Side-chain replacements in a minibinder for a DUF4406 protein

The target, a DUF4406 domain-containing protein from Lachnospiraceae: MGKSKLVYIASPYAGDVETNVQFAKAACRYAIGQGATPVAPHLLYPQILADGIPEEREAGLRMGLRVLEACDEIWLCGGRITLGMRVELATAESFELPVRRIRKI

The starting minibinder, 66 residues long: RRERILKAFESLLELFIEIREAIENGDESFSVDDDGVSLEELAEEFGEYGDEALAVIQDEYEEYAQ

This is the structural model for those sequences.
Amino acid sequence: MGKSKLVYIASPYAGDVETNVQFAKAACRYAIGQGATPVAPHLLYPQILADGIPEEREAGLRMGLRVLEACDEIWLCGGRITLGMRVELATAESFELPVRRIRKI
Amino acid sequence: RRERILKAFESLLELFIEIREAIENGDESFSVDDDGVSLEELAEEFGEYGDEALAVIQDEYEEYAQ
């Protein structure tokens, strides 16, 4: 077993996007320092898909949940569990994924 | 465990529907749990993917319930 854990990084995005992106990057760096391989779909898909097109917003969410299904764990990062994170959490539990809470980076 | 997860999906669907209605009605007294999150903050979160999330949550719920 030479592979690190693939960890889904769940953190706030909506609202102050610029601040939330910096926080998500910090959460990924933390996971790297813990020996995990982080994945953060909310850092990726907004660069590819147009959030102004409802169908593309839905596709991004579905792709993120597909990525989540492939992960070993979900890490809920930040001081509050946002609406988007609630969706990710419920889905992660349905996949029987371990959940970790990371309140502070 | 199955029953808890099914209820969690149902509660999440109800929450998203209640938030959408509160936004549409301008019900500034609406809040989620005891967090004190304003309707304005919820509207920002909901506006990003809220309607799309409803469709996705419903599909995940149905898939799990099979």

The site is largely helical, with a nonpolar patch formed by target Leu61, Leu83, Val87 and Ala90 and a charged border that includes Arg57, Glu58, Arg62, Arg80 and Arg86. The binder meets it with two helices and the loop between them. Everything said here about structures and outcomes comes from computation, not measurement.

Each mutant is made from the parent sequence, meaning the best design so far, and compared with it. Replacements are always in the binder, and they are carried forward only where stated.

1. What does Val32Leu do in the connecting loop? Prediction: It is damaging. Valine and leucine both only graze target Arg86, so the longer side chain adds no grip. Elsewhere, binder Arg1 stops resting against target Glu96, and binder Glu52 against target Arg57, though the link to position 32 is unclear.

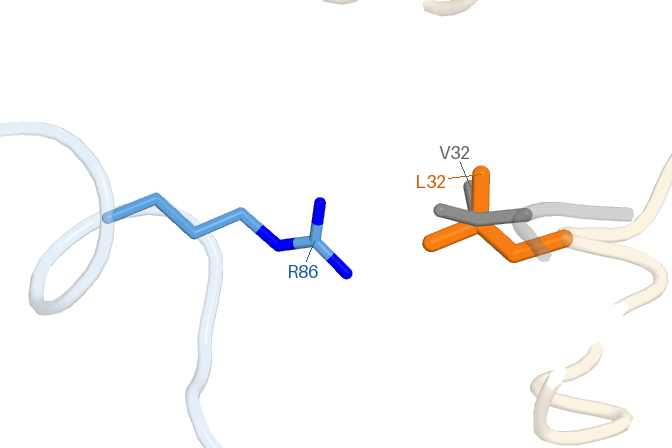
Val32Leu beside target Arg86, with the old side chain in gray, the new one in orange and the target residue in blue. The close-ups each come from a single predicted structure, whose polar contacts are dashed; a bond that most other predictions lack is treated as absent in the text.

2. How does Leu42Phe fare in the second helix? Prediction: It is severely damaging. Leucine lies against target Leu83, whereas the mutant cannot be placed reliably on the target. The aromatic ring may be too bulky for this spot, but there are no dependable contacts to confirm that.

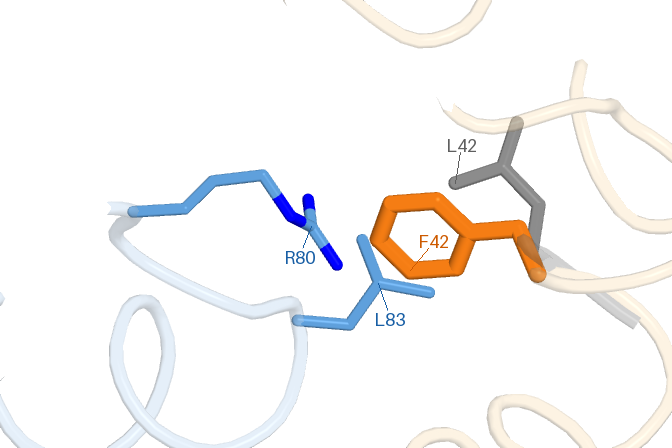
Leu42Phe laid onto the pose of the parent sequence, with target Arg80 and Leu83.

3. What about Leu42Met at the same position? Prediction: This replacement is highly damaging. Methionine only brushes target Leu83, and binder Glu48 and Glu52 lose their packing against target Ala14 and Arg57, respectively. In this parent sequence, branched leucine seems to fill the space better than a flexible, unbranched chain.

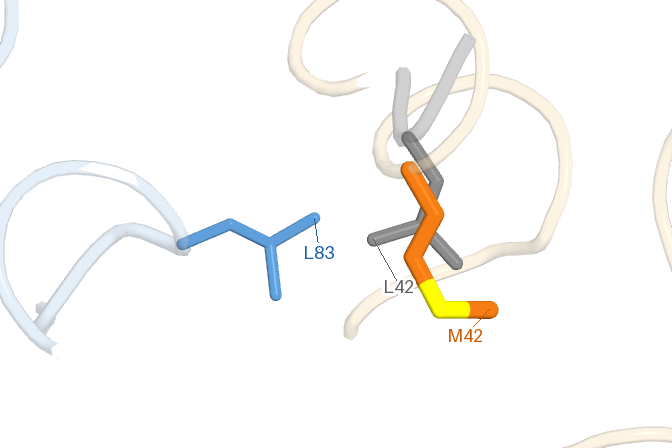
Leu42Met beside target Leu83.

4. What follows from Leu12Val in the first helix? Prediction: The change is strongly damaging. Leucine sits against target Arg86 and Val87, while valine scarcely reaches them or Ala90. The salt bridge from binder Arg4 to target Glu93 also disappears. Valine is probably too short to span the gap to the nonpolar patch.

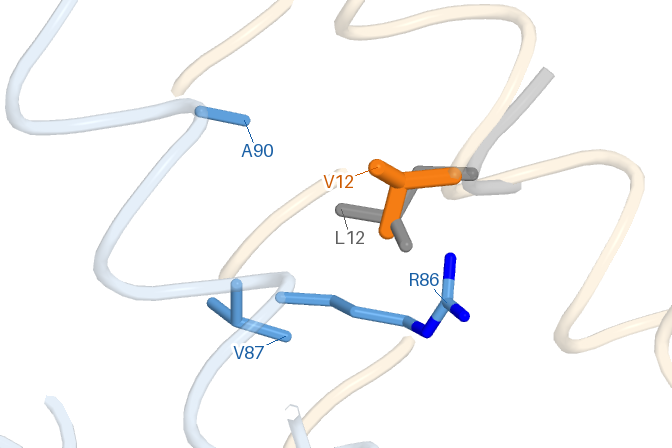
Leu12Val with target Arg86, Val87 and Ala90.

5. How does the second helix respond to Tyr49Trp? Prediction: The replacement is damaging. Tyrosine hydrogen-bonds to target Asp51 and leans on Arg57. Tryptophan keeps the Arg57 contact and reaches target Leu61 and Gly84, but forfeits the hydrogen bond. Extra nonpolar surface apparently does not make up for a well-placed hydroxyl.

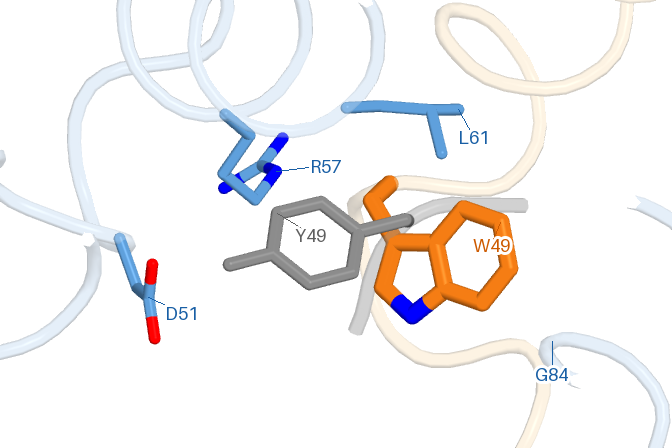
Tyr49Trp with target Asp51, Arg57, Leu61 and Gly84.

6. What happens when Val37Leu in the loop joins Leu42Met and Ala53Tyr in the second helix? Prediction: The combination is advantageous, and it becomes the parent sequence. Where alanine hardly met target Leu61 and Val87, Tyr53 lies against target Leu61, Leu83 and Gly84 and hydrogen-bonds to the Gly84 backbone. Binder Leu37 adds target Thr82 to the existing Arg80 contact, Met42 keeps contact with target Leu83, and binder Arg4 switches its salt bridge from target Glu93 to Glu96. Tyrosine filling empty space is a plausible explanation, particularly as Leu42Met alone is damaging, but no mutant separates its effect from that of Val37Leu.

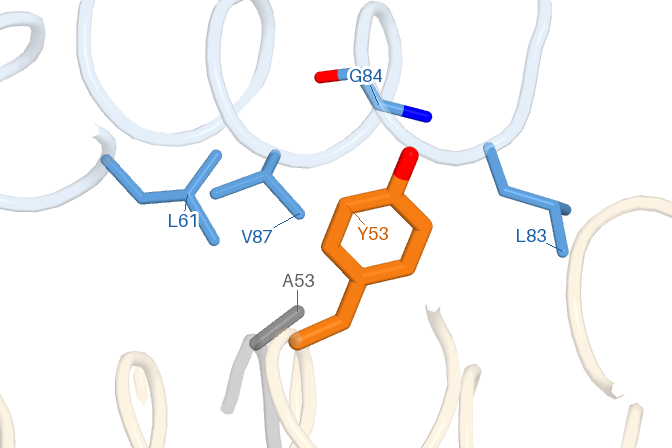
Ala53Tyr with target Leu61, Leu83, Gly84 and Val87.

7. What is the effect of Glu52Ser in the second helix? Prediction: It is advantageous, and this mutant takes over as the parent sequence. Glutamate forms a salt bridge with target Arg57 but also sits near the negative charge of target Glu58. Small, neutral serine hydrogen-bonds to both, which likely relieves repulsion while preserving polar contact. Binder Tyr49 also settles against target Asp51.

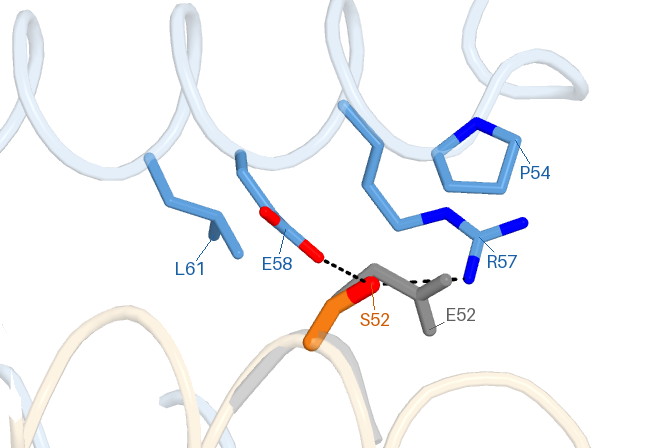
Glu52Ser with target Pro54, Arg57, Glu58 and Leu61.

8. How do the loop replacements Glu28Lys and Leu37Ser fare together with Ser52Ala? Prediction: The set is damaging. Position 28 has no lasting target contact in either form. Ser37 hydrogen-bonds to target Arg80 but gives up leucine's packing against Arg80 and Thr82. Ala52, lacking a hydroxyl, loses the hydrogen bonds to target Arg57 and Glu58 and merely rests on Arg57. Either loss could contribute.

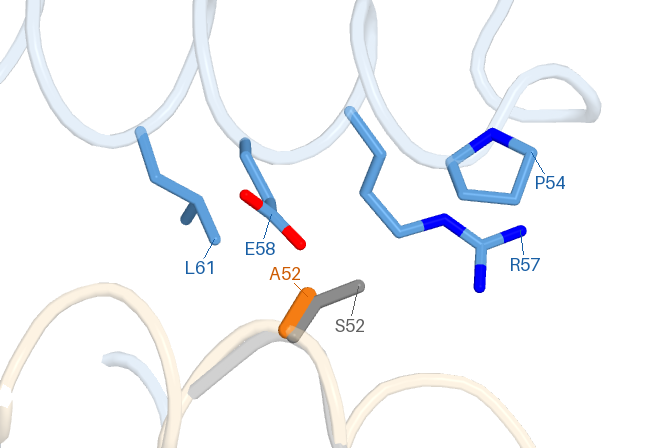
Ser52Ala with target Pro54, Arg57, Glu58 and Leu61.

9. What comes of combining Val32Leu with Phe46Leu and Glu60Met in the second helix? Prediction: Together they are severely damaging. Positions 32 and 46 still meet target Arg86 and Leu83, respectively. Met60 stays against target Leu65 but cannot reproduce glutamate's salt bridge to target Arg62, and binder Arg1 loses its bridge to target Glu69. Lost charge pairing may matter, although the three effects cannot be separated.

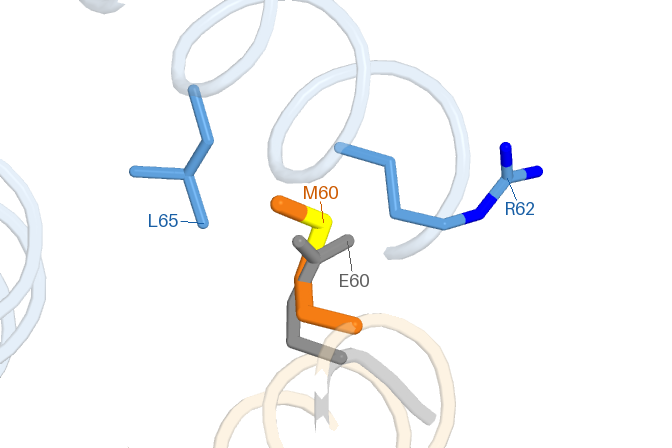
Glu60Met with target Arg62 and Leu65.

10. What do Arg4Tyr in the first helix, Ser52Glu and Tyr64Phe in the second do jointly? Prediction: They are strongly damaging. Arg4 forms a salt bridge with target Glu96 and a hydrogen bond with the target Ser94 backbone, whereas Tyr4 finds no stable partner. Glu52 trades serine's hydrogen bonds for a salt bridge to target Arg57, reversing an advantageous replacement. Phe64 rests on target Ser94, where tyrosine only skimmed target Glu69 and Phe95, but this appears insufficient to offset the polar losses.

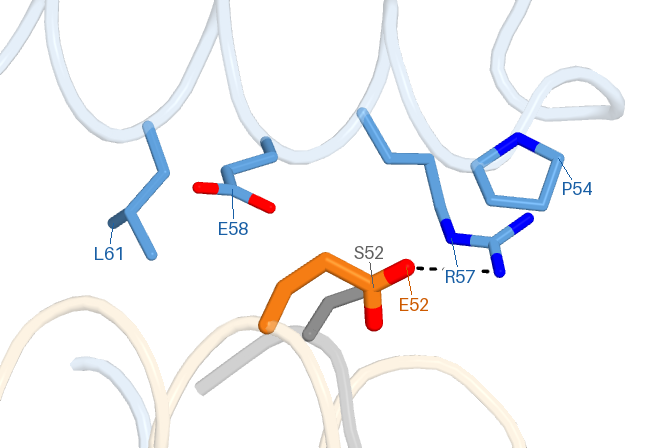
Ser52Glu with target Pro54, Arg57, Glu58 and Leu61.

11. How does Ser52Asp compare with the parent sequence? Prediction: It is damaging. Aspartate exchanges serine's hydrogen bonds for a salt bridge to target Arg57 and brings negative charge close to target Glu58. As with glutamate, attraction to one neighbor seems to come at the price of repulsion from the next.

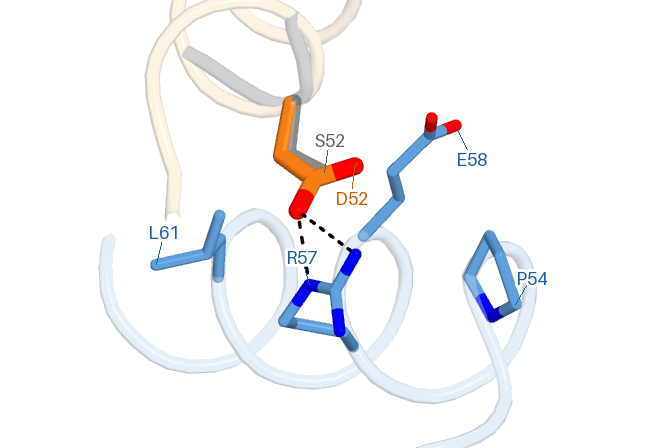
Ser52Asp with target Pro54, Arg57, Glu58 and Leu61.

12. What does Arg1Tyr do at the binder's amino terminus? Prediction: The replacement is highly damaging. Arginine pairs with target Glu69, while tyrosine makes no persistent contact with the target. A long, positively charged side chain appears valuable here, even at the very end of the chain.

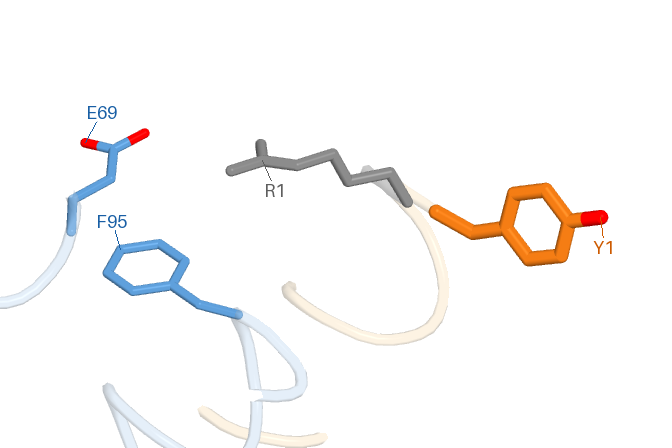
Arg1Tyr with target Glu69 and Phe95.

13. How does the first helix respond to Leu12Trp? Prediction: This change is severely damaging. Leucine now lies on target Val87 and Ala90. Tryptophan keeps Val87 and hydrogen-bonds to target Thr91, but binder Ile5 and Ala8 no longer pack against target Ser94. The large ring may displace the helix. Taken with the valine result, this suggests a space suited to leucine's size.

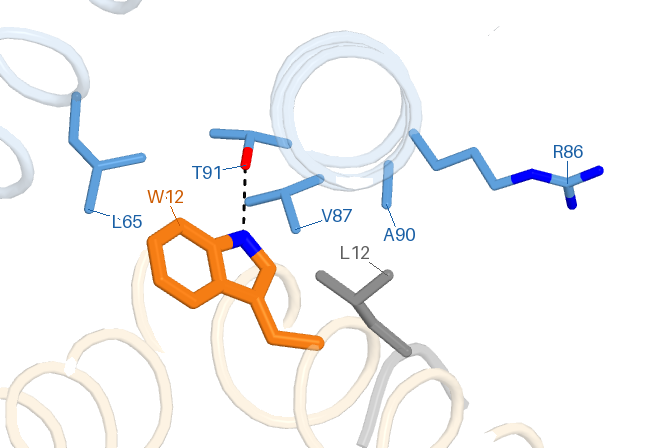
Leu12Trp with target Leu65, Arg86, Val87, Ala90 and Thr91.

14. What follows from Ile5Asn, early in the first helix? Prediction: It is damaging. Isoleucine contacts target Ser94 and Phe95. Asparagine stays on Ser94, with a new backbone-to-backbone hydrogen bond, but leaves Phe95, and binder Arg1 and Arg4 lose their salt bridges. A polar amide is probably a poorer neighbor for the aromatic ring.

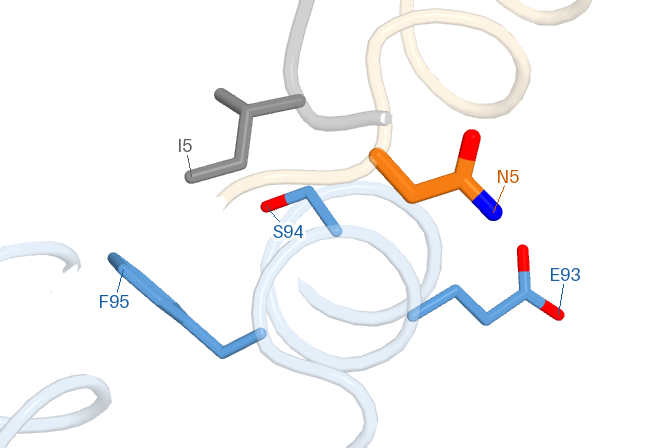
Ile5Asn with target Glu93, Ser94 and Phe95.

15. What is the effect of Tyr49Asp? Prediction: It is strongly damaging. Aspartate gains a salt bridge to target Arg57 but loses tyrosine's packing against target Ala14, Asp51 and Arg57, along with the hydrogen bond to Asp51. Binder Glu48 and Tyr53 lose hydrogen bonds too. Together with the tryptophan result, this suggests that both the ring and its hydroxyl matter.

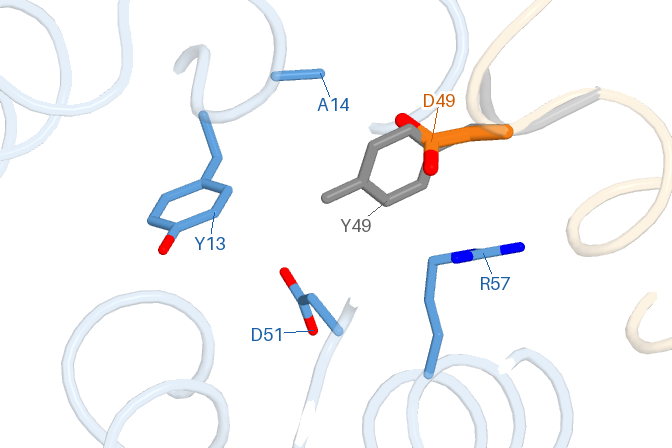
Tyr49Asp with target Tyr13, Ala14, Asp51 and Arg57.

16. What happens with Phe9Trp in the first helix plus Glu41Asp and Asp51Asn in the second? Prediction: The trio is highly damaging. Either ring at position 9 rests on target Thr91. The shorter Asp41 loses the salt bridge to target Arg80, and binder position 51 loses its faint contact with target Glu58. Binder Ser52 also parts from Glu58, and binder Arg1 from target Glu69. Reduced reach at position 41 is one possible cause among several.

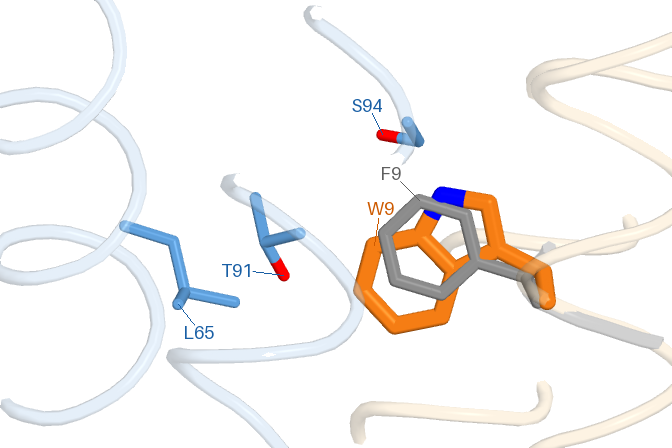
Phe9Trp with target Leu65, Thr91 and Ser94.

17. How does Glu48Asp fare in the second helix? Prediction: It is tolerated, with essentially no change, and the parent sequence stays as it is. Both residues hydrogen-bond to target Arg57 through their backbone, which may explain why a shorter side chain matters little. Aspartate adds a salt bridge to Arg57 without evident benefit.

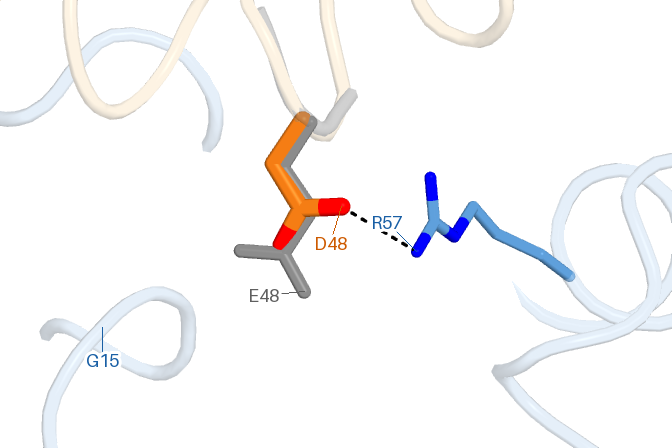
Glu48Asp with target Gly15 and Arg57.

18. What results when Ile19Trp in the first helix accompanies Tyr49His and Ser52Tyr? Prediction: The combination is severely damaging. In the parent sequence, Ile19 grazes target Leu83, Tyr49 hydrogen-bonds to target Asp51, and Ser52 to target Arg57 and Glu58. No trustworthy arrangement emerges for the mutant, so crowding by the larger residues at 19 and 52 remains a guess.

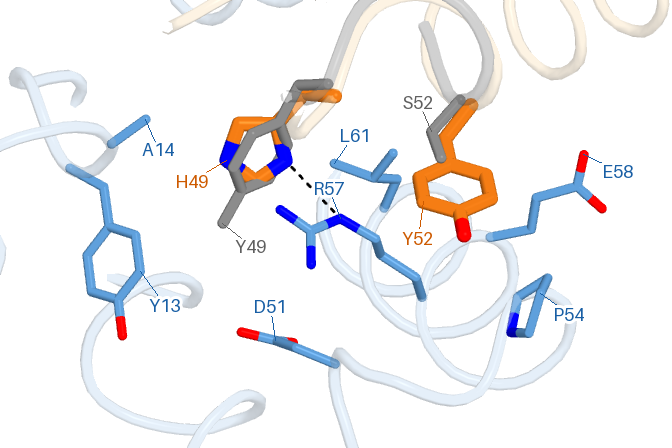
Ser52Tyr and Tyr49His with target Tyr13, Ala14, Asp51, Pro54, Arg57, Glu58 and Leu61.

19. What does Glu41Leu do in the second helix? Prediction: It is strongly damaging. Leucine cannot form glutamate's salt bridge to target Arg80 and holds no other target contact. Binder Glu45 picks up Arg80 instead, but binder Asp35 loses its backbone hydrogen bond with target Ile81. The original charge pair may help to position the nearby loop.

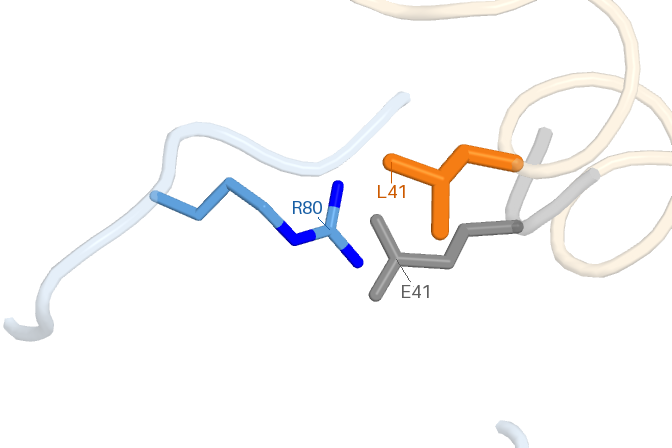
Glu41Leu beside target Arg80.

The best design overall is mutant 7, which carries Val37Leu, Leu42Met, Glu52Ser and Ala53Tyr. Together these replacements are predicted to be highly advantageous relative to the start, and the interface is modelled with confidence.

Its sequence: RRERILKAFESLLELFIEIREAIENGDESFSVDDDGLSLEEMAEEFGEYGDSYLAVIQDEYEEYAQ

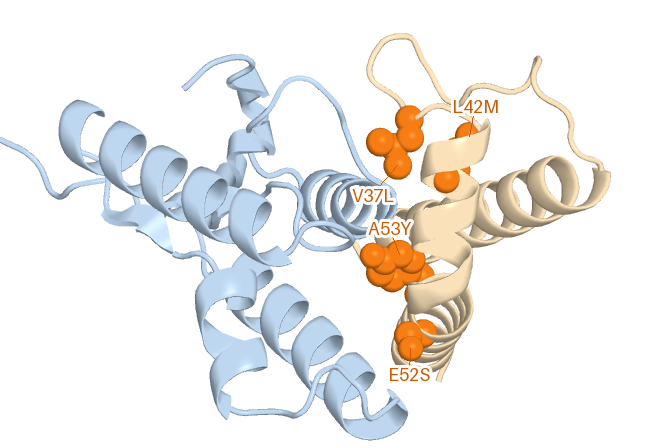
The whole final complex, with the target in pale blue, the binder in pale orange and the side chains that differ from the start as orange spheres.

For this target, the predictions favor nonpolar side chains of the right size over the central patch. Binder Phe16, Met42, Phe46 and Tyr53 gather around target Leu83, and Tyr53 also hydrogen-bonds to the target Gly84 backbone. Methionine at 42 is supported only in the company of binder Leu37 and Tyr53. Along the first helix, the predictions prefer leucine at 12 to a smaller or much larger residue, and isoleucine at 5 to a polar amide beside target Phe95.

At the charged border, they favor tyrosine at 49 for target Asp51 and a small, neutral hydroxyl side chain at 52 for target Arg57 and Glu58. They also favor keeping the salt bridges from binder Arg1 to target Glu69 and from binder Glu41 to target Arg80. Those from binder Arg4 to target Glu96 and from binder Glu60 to target Arg62 may matter too, though these positions change only in combined mutants. The predictions argue against an acid at 52, bulky rings at 12 or 42, and uncharged residues in place of these charge pairs.